The target was a regulatory protein from Gammaproteobacteria, or possibly one domain of it: MNPVEFAVNAVGGQTAAAKICGKSAVAVWKWVQNGRLPRTEYTGKTKYSKLLAEHSNGRFTEKWLLQAANPDKELV

The starting binder was a nanobody (VHH): QVQLVESGGGLVQVGGSLRLSCVVSGSISYIAFMGWYRQAPGKRREMVADIYANGETEYAGSVKGRFTISRDNAKKTSYLQMNNVKPEDTGVYYCRLLDYYDYWGQGTQVTVSS

Computed backbone of the complex, before any changes:
Amino acid sequence: MNPVEFAVNAVGGQTAAAKICGKSAVAVWKWVQNGRLPRTEYTGKTKYSKLLAEHSNGRFTEKWLLQAANPDKELV
Amino acid sequence: QVQLVESGGGLVQVGGSLRLSCVVSGSISYIAFMGWYRQAPGKRREMVADIYANGETEYAGSVKGRFTISRDNAKKTSYLQMNNVKPEDTGVYYCRLLDYYDYWGQGTQVTVSS
Repeated sequence: MNPVEFAVNAVGGQTAAAKICGKSAVAVWKWVQNGRLPRTEYTGKTKYSKLLAEHSNGRFTEKWLLQAANPDKELV
Repeated sequence: QVQLVESGGGLVQVGGSLRLSCVVSGSISYIAFMGWYRQAPGKRREMVADIYANGETEYAGSVKGRFTISRDNAKKTSYLQMNNVKPEDTGVYYCRLLDYYDYWGQGTQVTVSS
């Protein structure tokens, strides 16, 4: 299970996450398959990670999801 | 390197109790959740219990009221207290941890005998 899949499940699944983010279920499915959020999250133009975290009842934070879904995160 | 080491598995009589432990070793920055999963012969691996960073827990319906998951963040340890065990609880129990990556332990055998 990748961190995007974890976050999506924590808010109630792909349909719920799509509703929260104002996106299609296909878009959310692609995020889960890739284990990544869209590039706009990393440029700051969108706040899907914030919206998902707010609806997660504290199961994860915006900061954690942004870092965990980043394909270039360092292993130390 | 991150490693998950399970202990506490073994033979237990129907109606008895057993406590499983999972110690996380290595460098880890954040633990989004810890969990216990099990697999019986010929069946898919299934969730038994999850505990999240906020302390919230979830249980499979078949174990609710009998099993309790807990975590000790200072010791990087997860526990599964198994009470009133049944024959259907027999299987290999796997510790799971999610940080930026998804980690699994090697599994520990639990066998419930009458």

Residues are numbered sequentially along each chain, not by an antibody scheme. All structures and binding outcomes here were computed, and none was measured in an experiment.

The site comprised the target's helical residues P3, F6, K63, W64, Q67, A68, K73 and E74, together with M1 and the loop from N57 to T61. At the start, the binder's CDR1 lay against target M1, F6 and W64, its CDR2 met N57 to R59, and its CDR3 reached from M1 across W64 to K73 and L75. Each candidate was built on the baseline, the best design up to that point.

## Candidate 1: positions 33 and 54

The edits were F to M at position 33 in CDR1 and N to H at position 54 in CDR2. F33 had rested against target M1 and F6, while N54 had touched target G58 and hydrogen-bonded to the backbone of N57.

The binder bearing both edits was predicted to underperform the baseline, which was kept. It had no reliable placement on the target. Histidine may have missed the backbone hydrogen bond, or flexible methionine may have packed less firmly, but the two effects could not be separated.

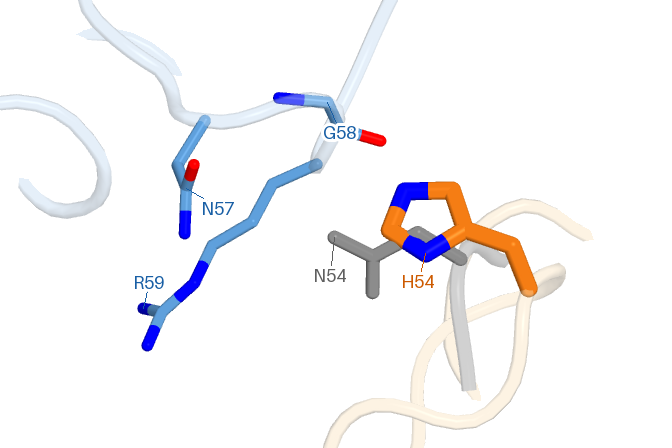
N to H at position 54, overlaid on the baseline's pose near target N57, G58 and R59, with the old side chain gray, the new one orange and target residues blue. Each close-up shows one of several predicted models, with close polar atoms joined by dashes; the description keeps to bonds found in a majority of the models.

## Candidate 2: position 99

The edit was D to G at position 99 in CDR3. D99 had only grazed target P3 and W64.

The variant's predicted binding fell short of the baseline's, and the edit was dropped. Its position on the target was uncertain. With so little contact to lose, the cost may have come from glycine loosening the loop.

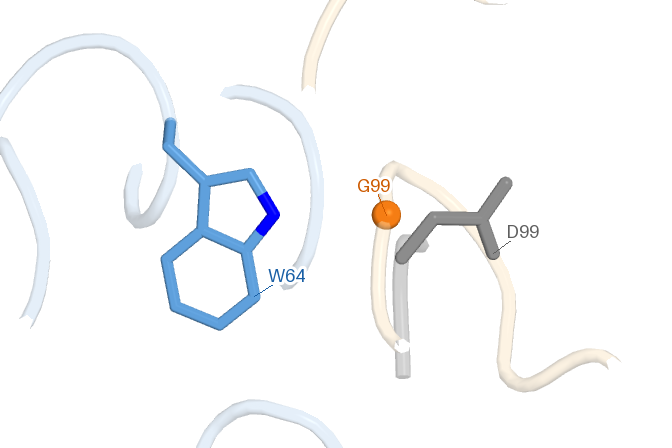
D to G at position 99, with target W64.

## Candidate 3: position 56

The edit was E to R at position 56 in CDR2. E56 had formed a salt bridge with target R59.

On a first look, the edit seemed to hurt predicted binding, so the baseline stood. No dependable complex emerged. Reversing the charge probably replaced an attraction to R59 with a repulsion.

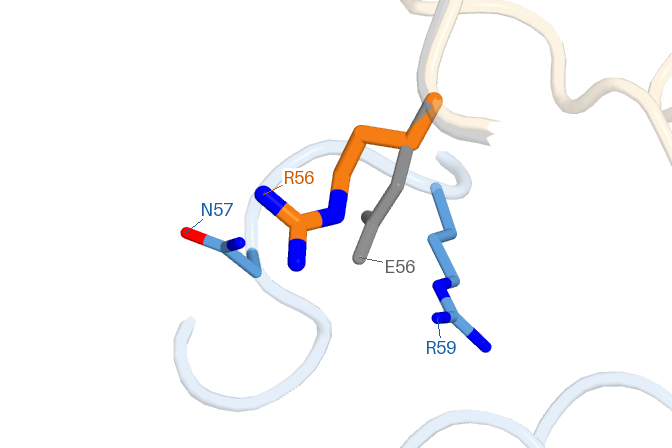
E to R at position 56, overlaid on the baseline's pose near target N57 and R59.

## Candidate 4: positions 33 and 56

The edits were F to E at position 33 and E to Y at position 56. F33 had lain against target M1 and F6, and E56 had paired with target R59.

Adding these edits was expected to weaken binding, and neither was kept. The binder could not be placed with confidence. One edit put a charge against a nonpolar patch and the other removed a salt bridge, so either could have been responsible.

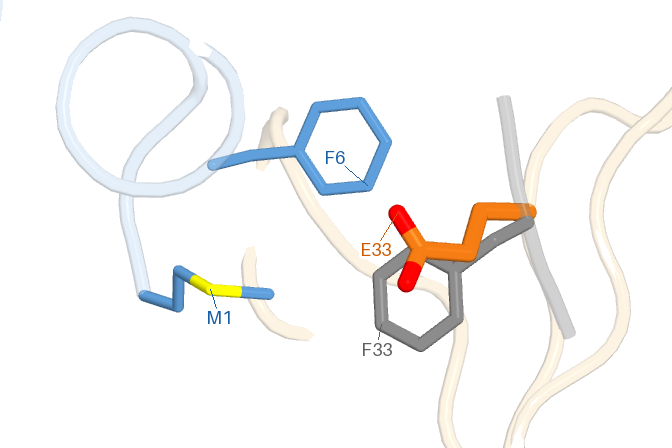
F to E at position 33, overlaid on the baseline's pose near target M1 and F6.

## Candidate 5: position 54

The edit was N to Y at position 54. N54 had sat against target G58, hydrogen-bonded to the backbone of N57.

In the model, the edit appeared to leave the binder worse at binding, and it was set aside. The arrangement of the chains was unresolved. As with histidine earlier, a ring probably could not approach the target's backbone as the small amide had.

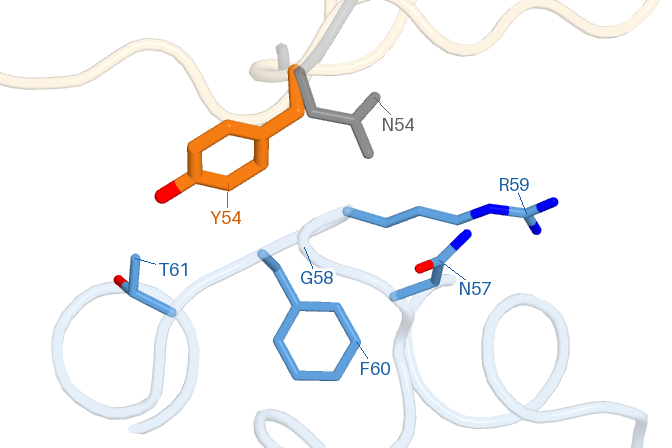
N to Y at position 54, with target N57, G58, R59, F60 and T61.

## Candidate 6: position 101

The edit was Y to M at position 101 in CDR3. Y101 had leaned on target K73 and L75.

The binder bearing M101 was predicted to do worse than the baseline, which remained in place. No trustworthy contacts could be assigned. Methionine is nonpolar, but it may have lacked the broad, flat face needed to cover the lysine's long side chain.

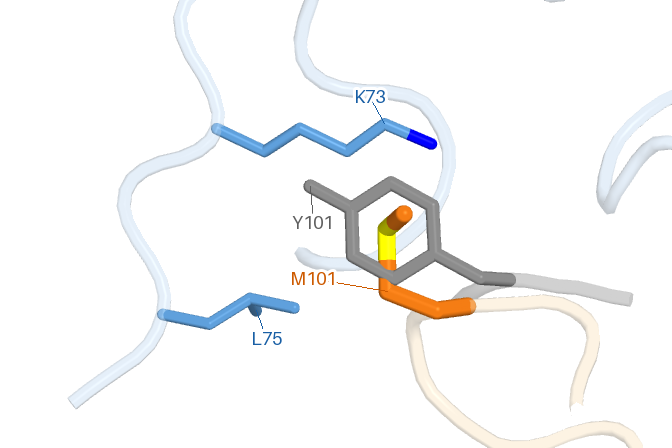
Y to M at position 101, with target K73 and L75.

## Candidate 7: position 99

The edit was D to A at position 99. The aspartate had made only marginal contact with target P3 and W64.

This variant's computed binding surpassed the baseline's, and it became the new baseline. A99 lightly brushed target P3, W64 and A68, too small a change in contacts to explain the gain. Alanine may have helped by removing a charge from nonpolar surroundings without making the loop as flexible as glycine would.

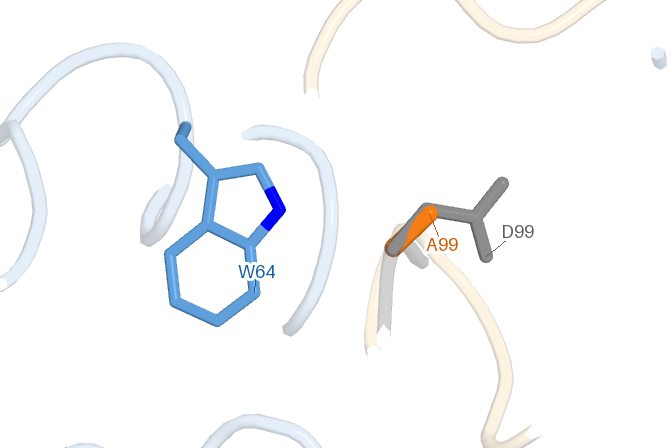
D to A at position 99, with target W64.

## Candidate 8: position 101

The edit was Y to E at position 101. In the current baseline, Y101 had packed against target K73.

The edit seemed to hurt predicted binding severely and was rejected. The complex had no well-defined geometry. Although glutamate could in principle pair with K73, it gave up the ring and may have been repelled by the neighbouring target E74.

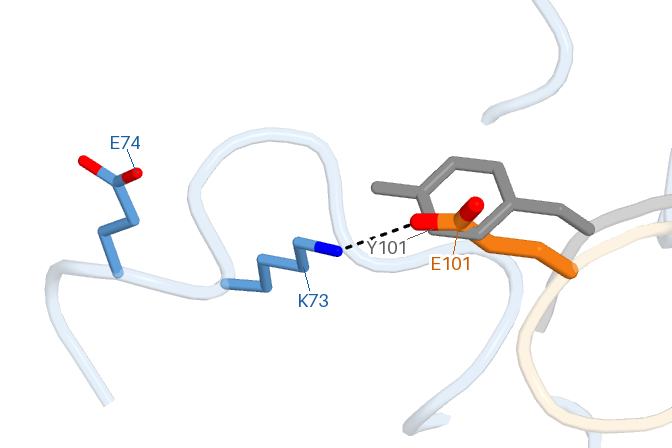
Y to E at position 101, with target K73 and E74.

## Candidate 9: positions 52 and 96

The edits were Y to V at position 52 in CDR2 and R to M at position 96 in CDR3. Y52 had lain against target F6 and R59, whereas R96 had scarcely reached target M1.

With both edits, binding was expected to be much weaker, so the baseline was retained. No convincing bound structure was obtained. Valine was probably too short to span F6 and R59, though the loss of R96 could also have mattered.

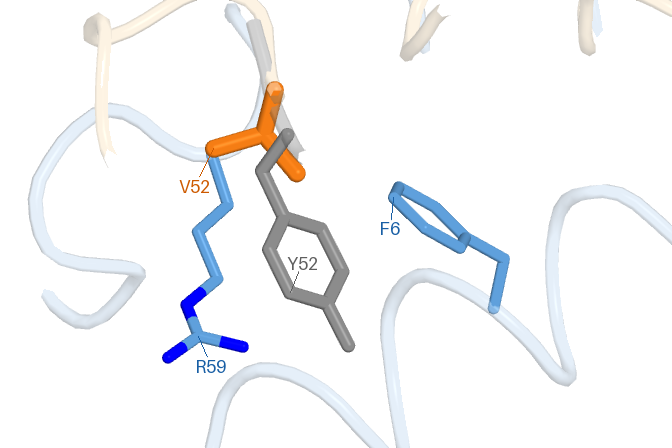
Y to V at position 52, with target F6 and R59.

## Candidate 10: position 29

The edit was S to F at position 29 in CDR1. S29 had made no consistent contact with the target.

In the model, the edit left the binder far better at binding, and F29 joined A99 in the baseline. The new ring only skimmed target Q67, but contacts shifted around it. Binder Y30 gained packing against target K63 and Q67, and binder A53 formed a backbone-to-backbone hydrogen bond with target R59. Binder Y100 lost its hydrogen bond to target Q67 and its contact with A68. The benefit therefore seemed largely indirect, perhaps from a reseating of CDR1.

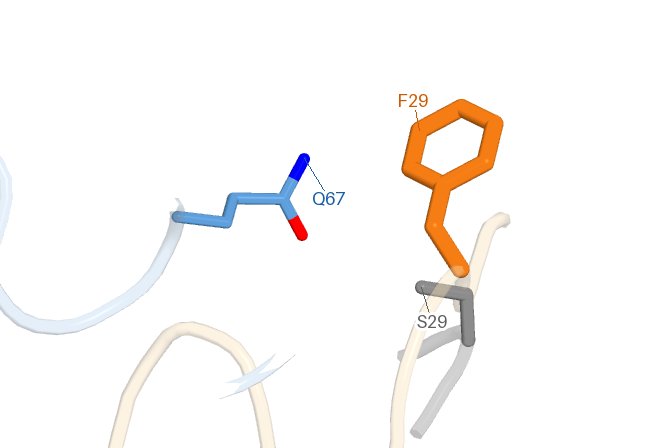
S to F at position 29, with target Q67.

## Candidate 11: positions 52 and 56

The edits were Y to A at position 52 and E to D at position 56. Y52 had covered target F6 and R59, and E56 had been salt-bridged to that same arginine.

The binder bearing this pair was predicted to underperform the baseline by a wide margin and was discarded. Its placement was unreliable. Alanine removed the ring, and aspartate kept the charge but shortened its reach. Either change may have loosened the hold on R59.

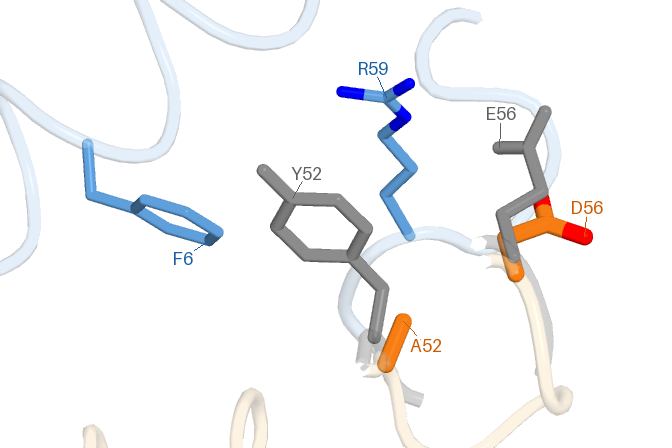
Y to A at position 52 and E to D at position 56, overlaid on the baseline's pose near target F6 and R59.

## Candidate 12: position 33

The edit was F to W at position 33. In this baseline, F33 had rested on target F6.

The variant's predicted binding was far below the baseline's, and the edit was not carried forward. The two chains settled into no clear arrangement. Tryptophan's double ring was probably too bulky for the space beside F6.

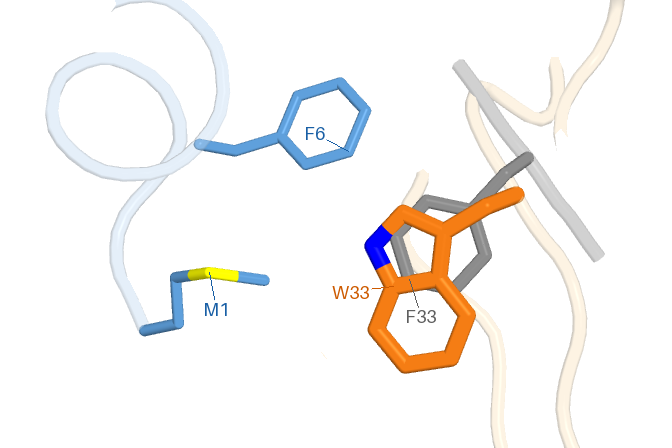
F to W at position 33, with target M1 and F6.

## Candidate 13: position 33

The edit was F to L at position 33, again replacing the ring that had met target F6.

The edit seemed neutral for predicted binding, and the baseline kept F33. L33 packed against F6 as its predecessor had. This suggested that the position needed a nonpolar side chain of moderate size, not necessarily an aromatic one.

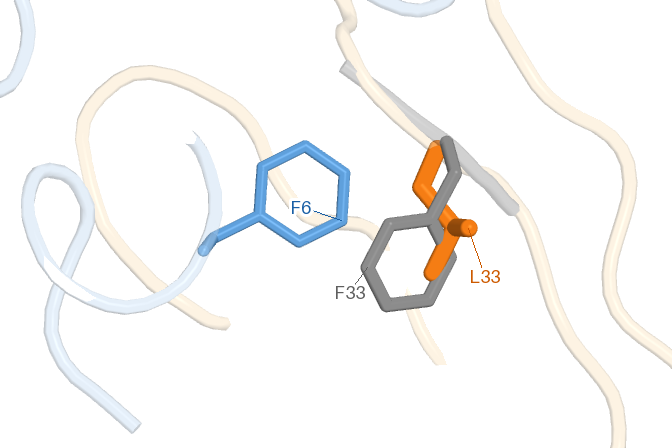
F to L at position 33, with target F6.

## Candidate 14: position 101

The edit was Y to P at position 101. Here Y101 had contacted target K73 and V76 and hydrogen-bonded to the backbone of E74.

Introducing proline was expected to weaken binding greatly, and the baseline was unchanged. No credible interface was found. Like methionine and glutamate, proline probably could not replace the aromatic surface, and it may also have distorted CDR3.

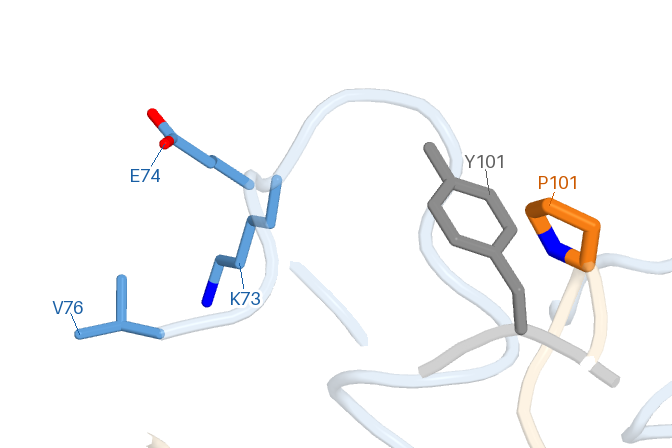
Y to P at position 101, with target K73, E74 and V76.

## Candidate 15: positions 32 and 100

The edits were A to P at position 32 in CDR1 and Y to L at position 100 in CDR3. A32 had touched target F6 and W64. Y100 had lain against target Q67 and K73, with a hydrogen bond from its backbone to K73.

In the model, the pair improved binding, and both edits entered the baseline. P32 kept alanine's contacts and added target F60. L100 packed against target Q67 and A68 and preserved the backbone hydrogen bond. Binder F29 now nestled against target K63, W64 and Q67, while the contacts that binder Y30 and A53 had gained in candidate 10 were lost. Proline may have filled the aromatic patch and stiffened CDR1, and leucine may have fitted the helix more closely, but neither edit was tested alone.

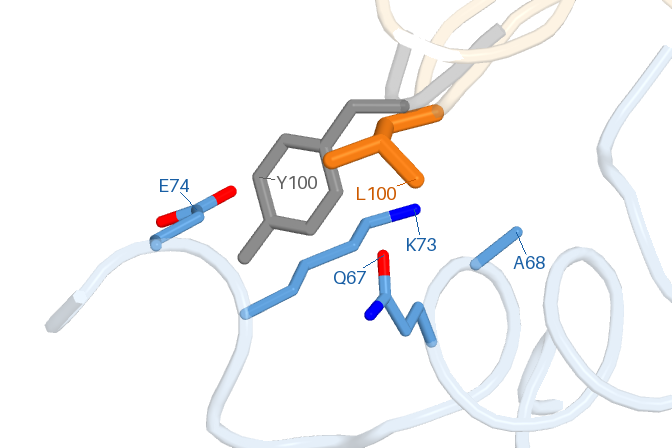
Y to L at position 100, with target Q67, A68, K73 and E74.

## Candidate 16: position 99

The edit was A to L at position 99. The backbone of A99 had hydrogen-bonded to target W64.

The binder bearing L99 was predicted to underperform the baseline, so alanine stayed. The hydrogen bond survived, and the contacts did not explain the decline. Taken with aspartate and glycine, the result suggested a preference for a small, uncharged side chain on a backbone that was not too flexible.

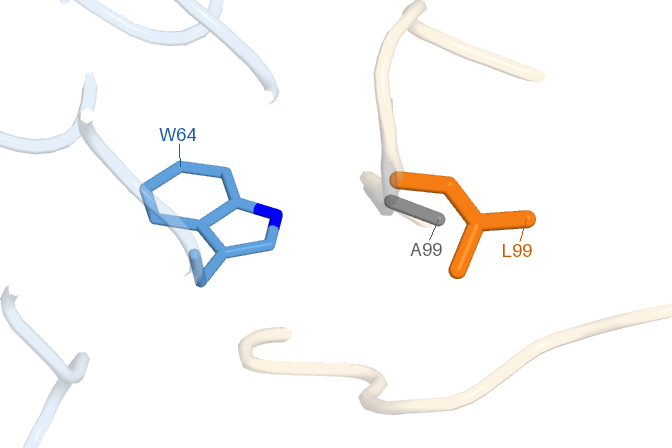
A to L at position 99, with target W64.

## The resulting design

The best design was candidate 15: QVQLVESGGGLVQVGGSLRLSCVVSGSIFYIPFMGWYRQAPGKRREMVADIYANGETEYAGSVKGRFTISRDNAKKTSYLQMNNVKPEDTGVYYCRLLALYDYWGQGTQVTVSS

It carried S to F at position 29, A to P at position 32, D to A at position 99 and Y to L at position 100. Its interface was modelled with confidence, and its predicted binding was far better than that of the starting nanobody.

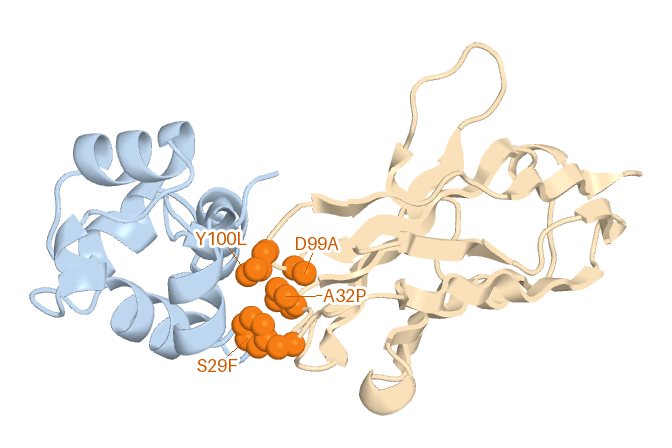
The whole final complex, with the target pale blue, the binder pale orange and the side chains that differ from the start as orange spheres.

## What the target favored

The predictions favored nonpolar cover over target F6, F60 and W64 and the adjoining helix surface. Binder F29, Y30, P32, F33, L98 and L100 supplied it, although Y30 and L98 were never varied, and P32 and L100 were supported only as a pair. A phenylalanine ring at position 29 gave a large predicted gain. Position 33 accepted phenylalanine or leucine, and position 99 did best with alanine.

At the target's N57 to R59 loop, the predictions favored keeping the binder's small amide at position 54, a glutamate at 56 and a tyrosine at 52, though the last was changed only alongside other edits. Beside target K73, they favored tyrosine at binder position 101 over every replacement tried.

The changes to avoid, by the same predictions, were tryptophan at position 33, a bulky ring at 54, a positive charge at 56, glycine or leucine at 99, and loss of the aromatic ring at 101.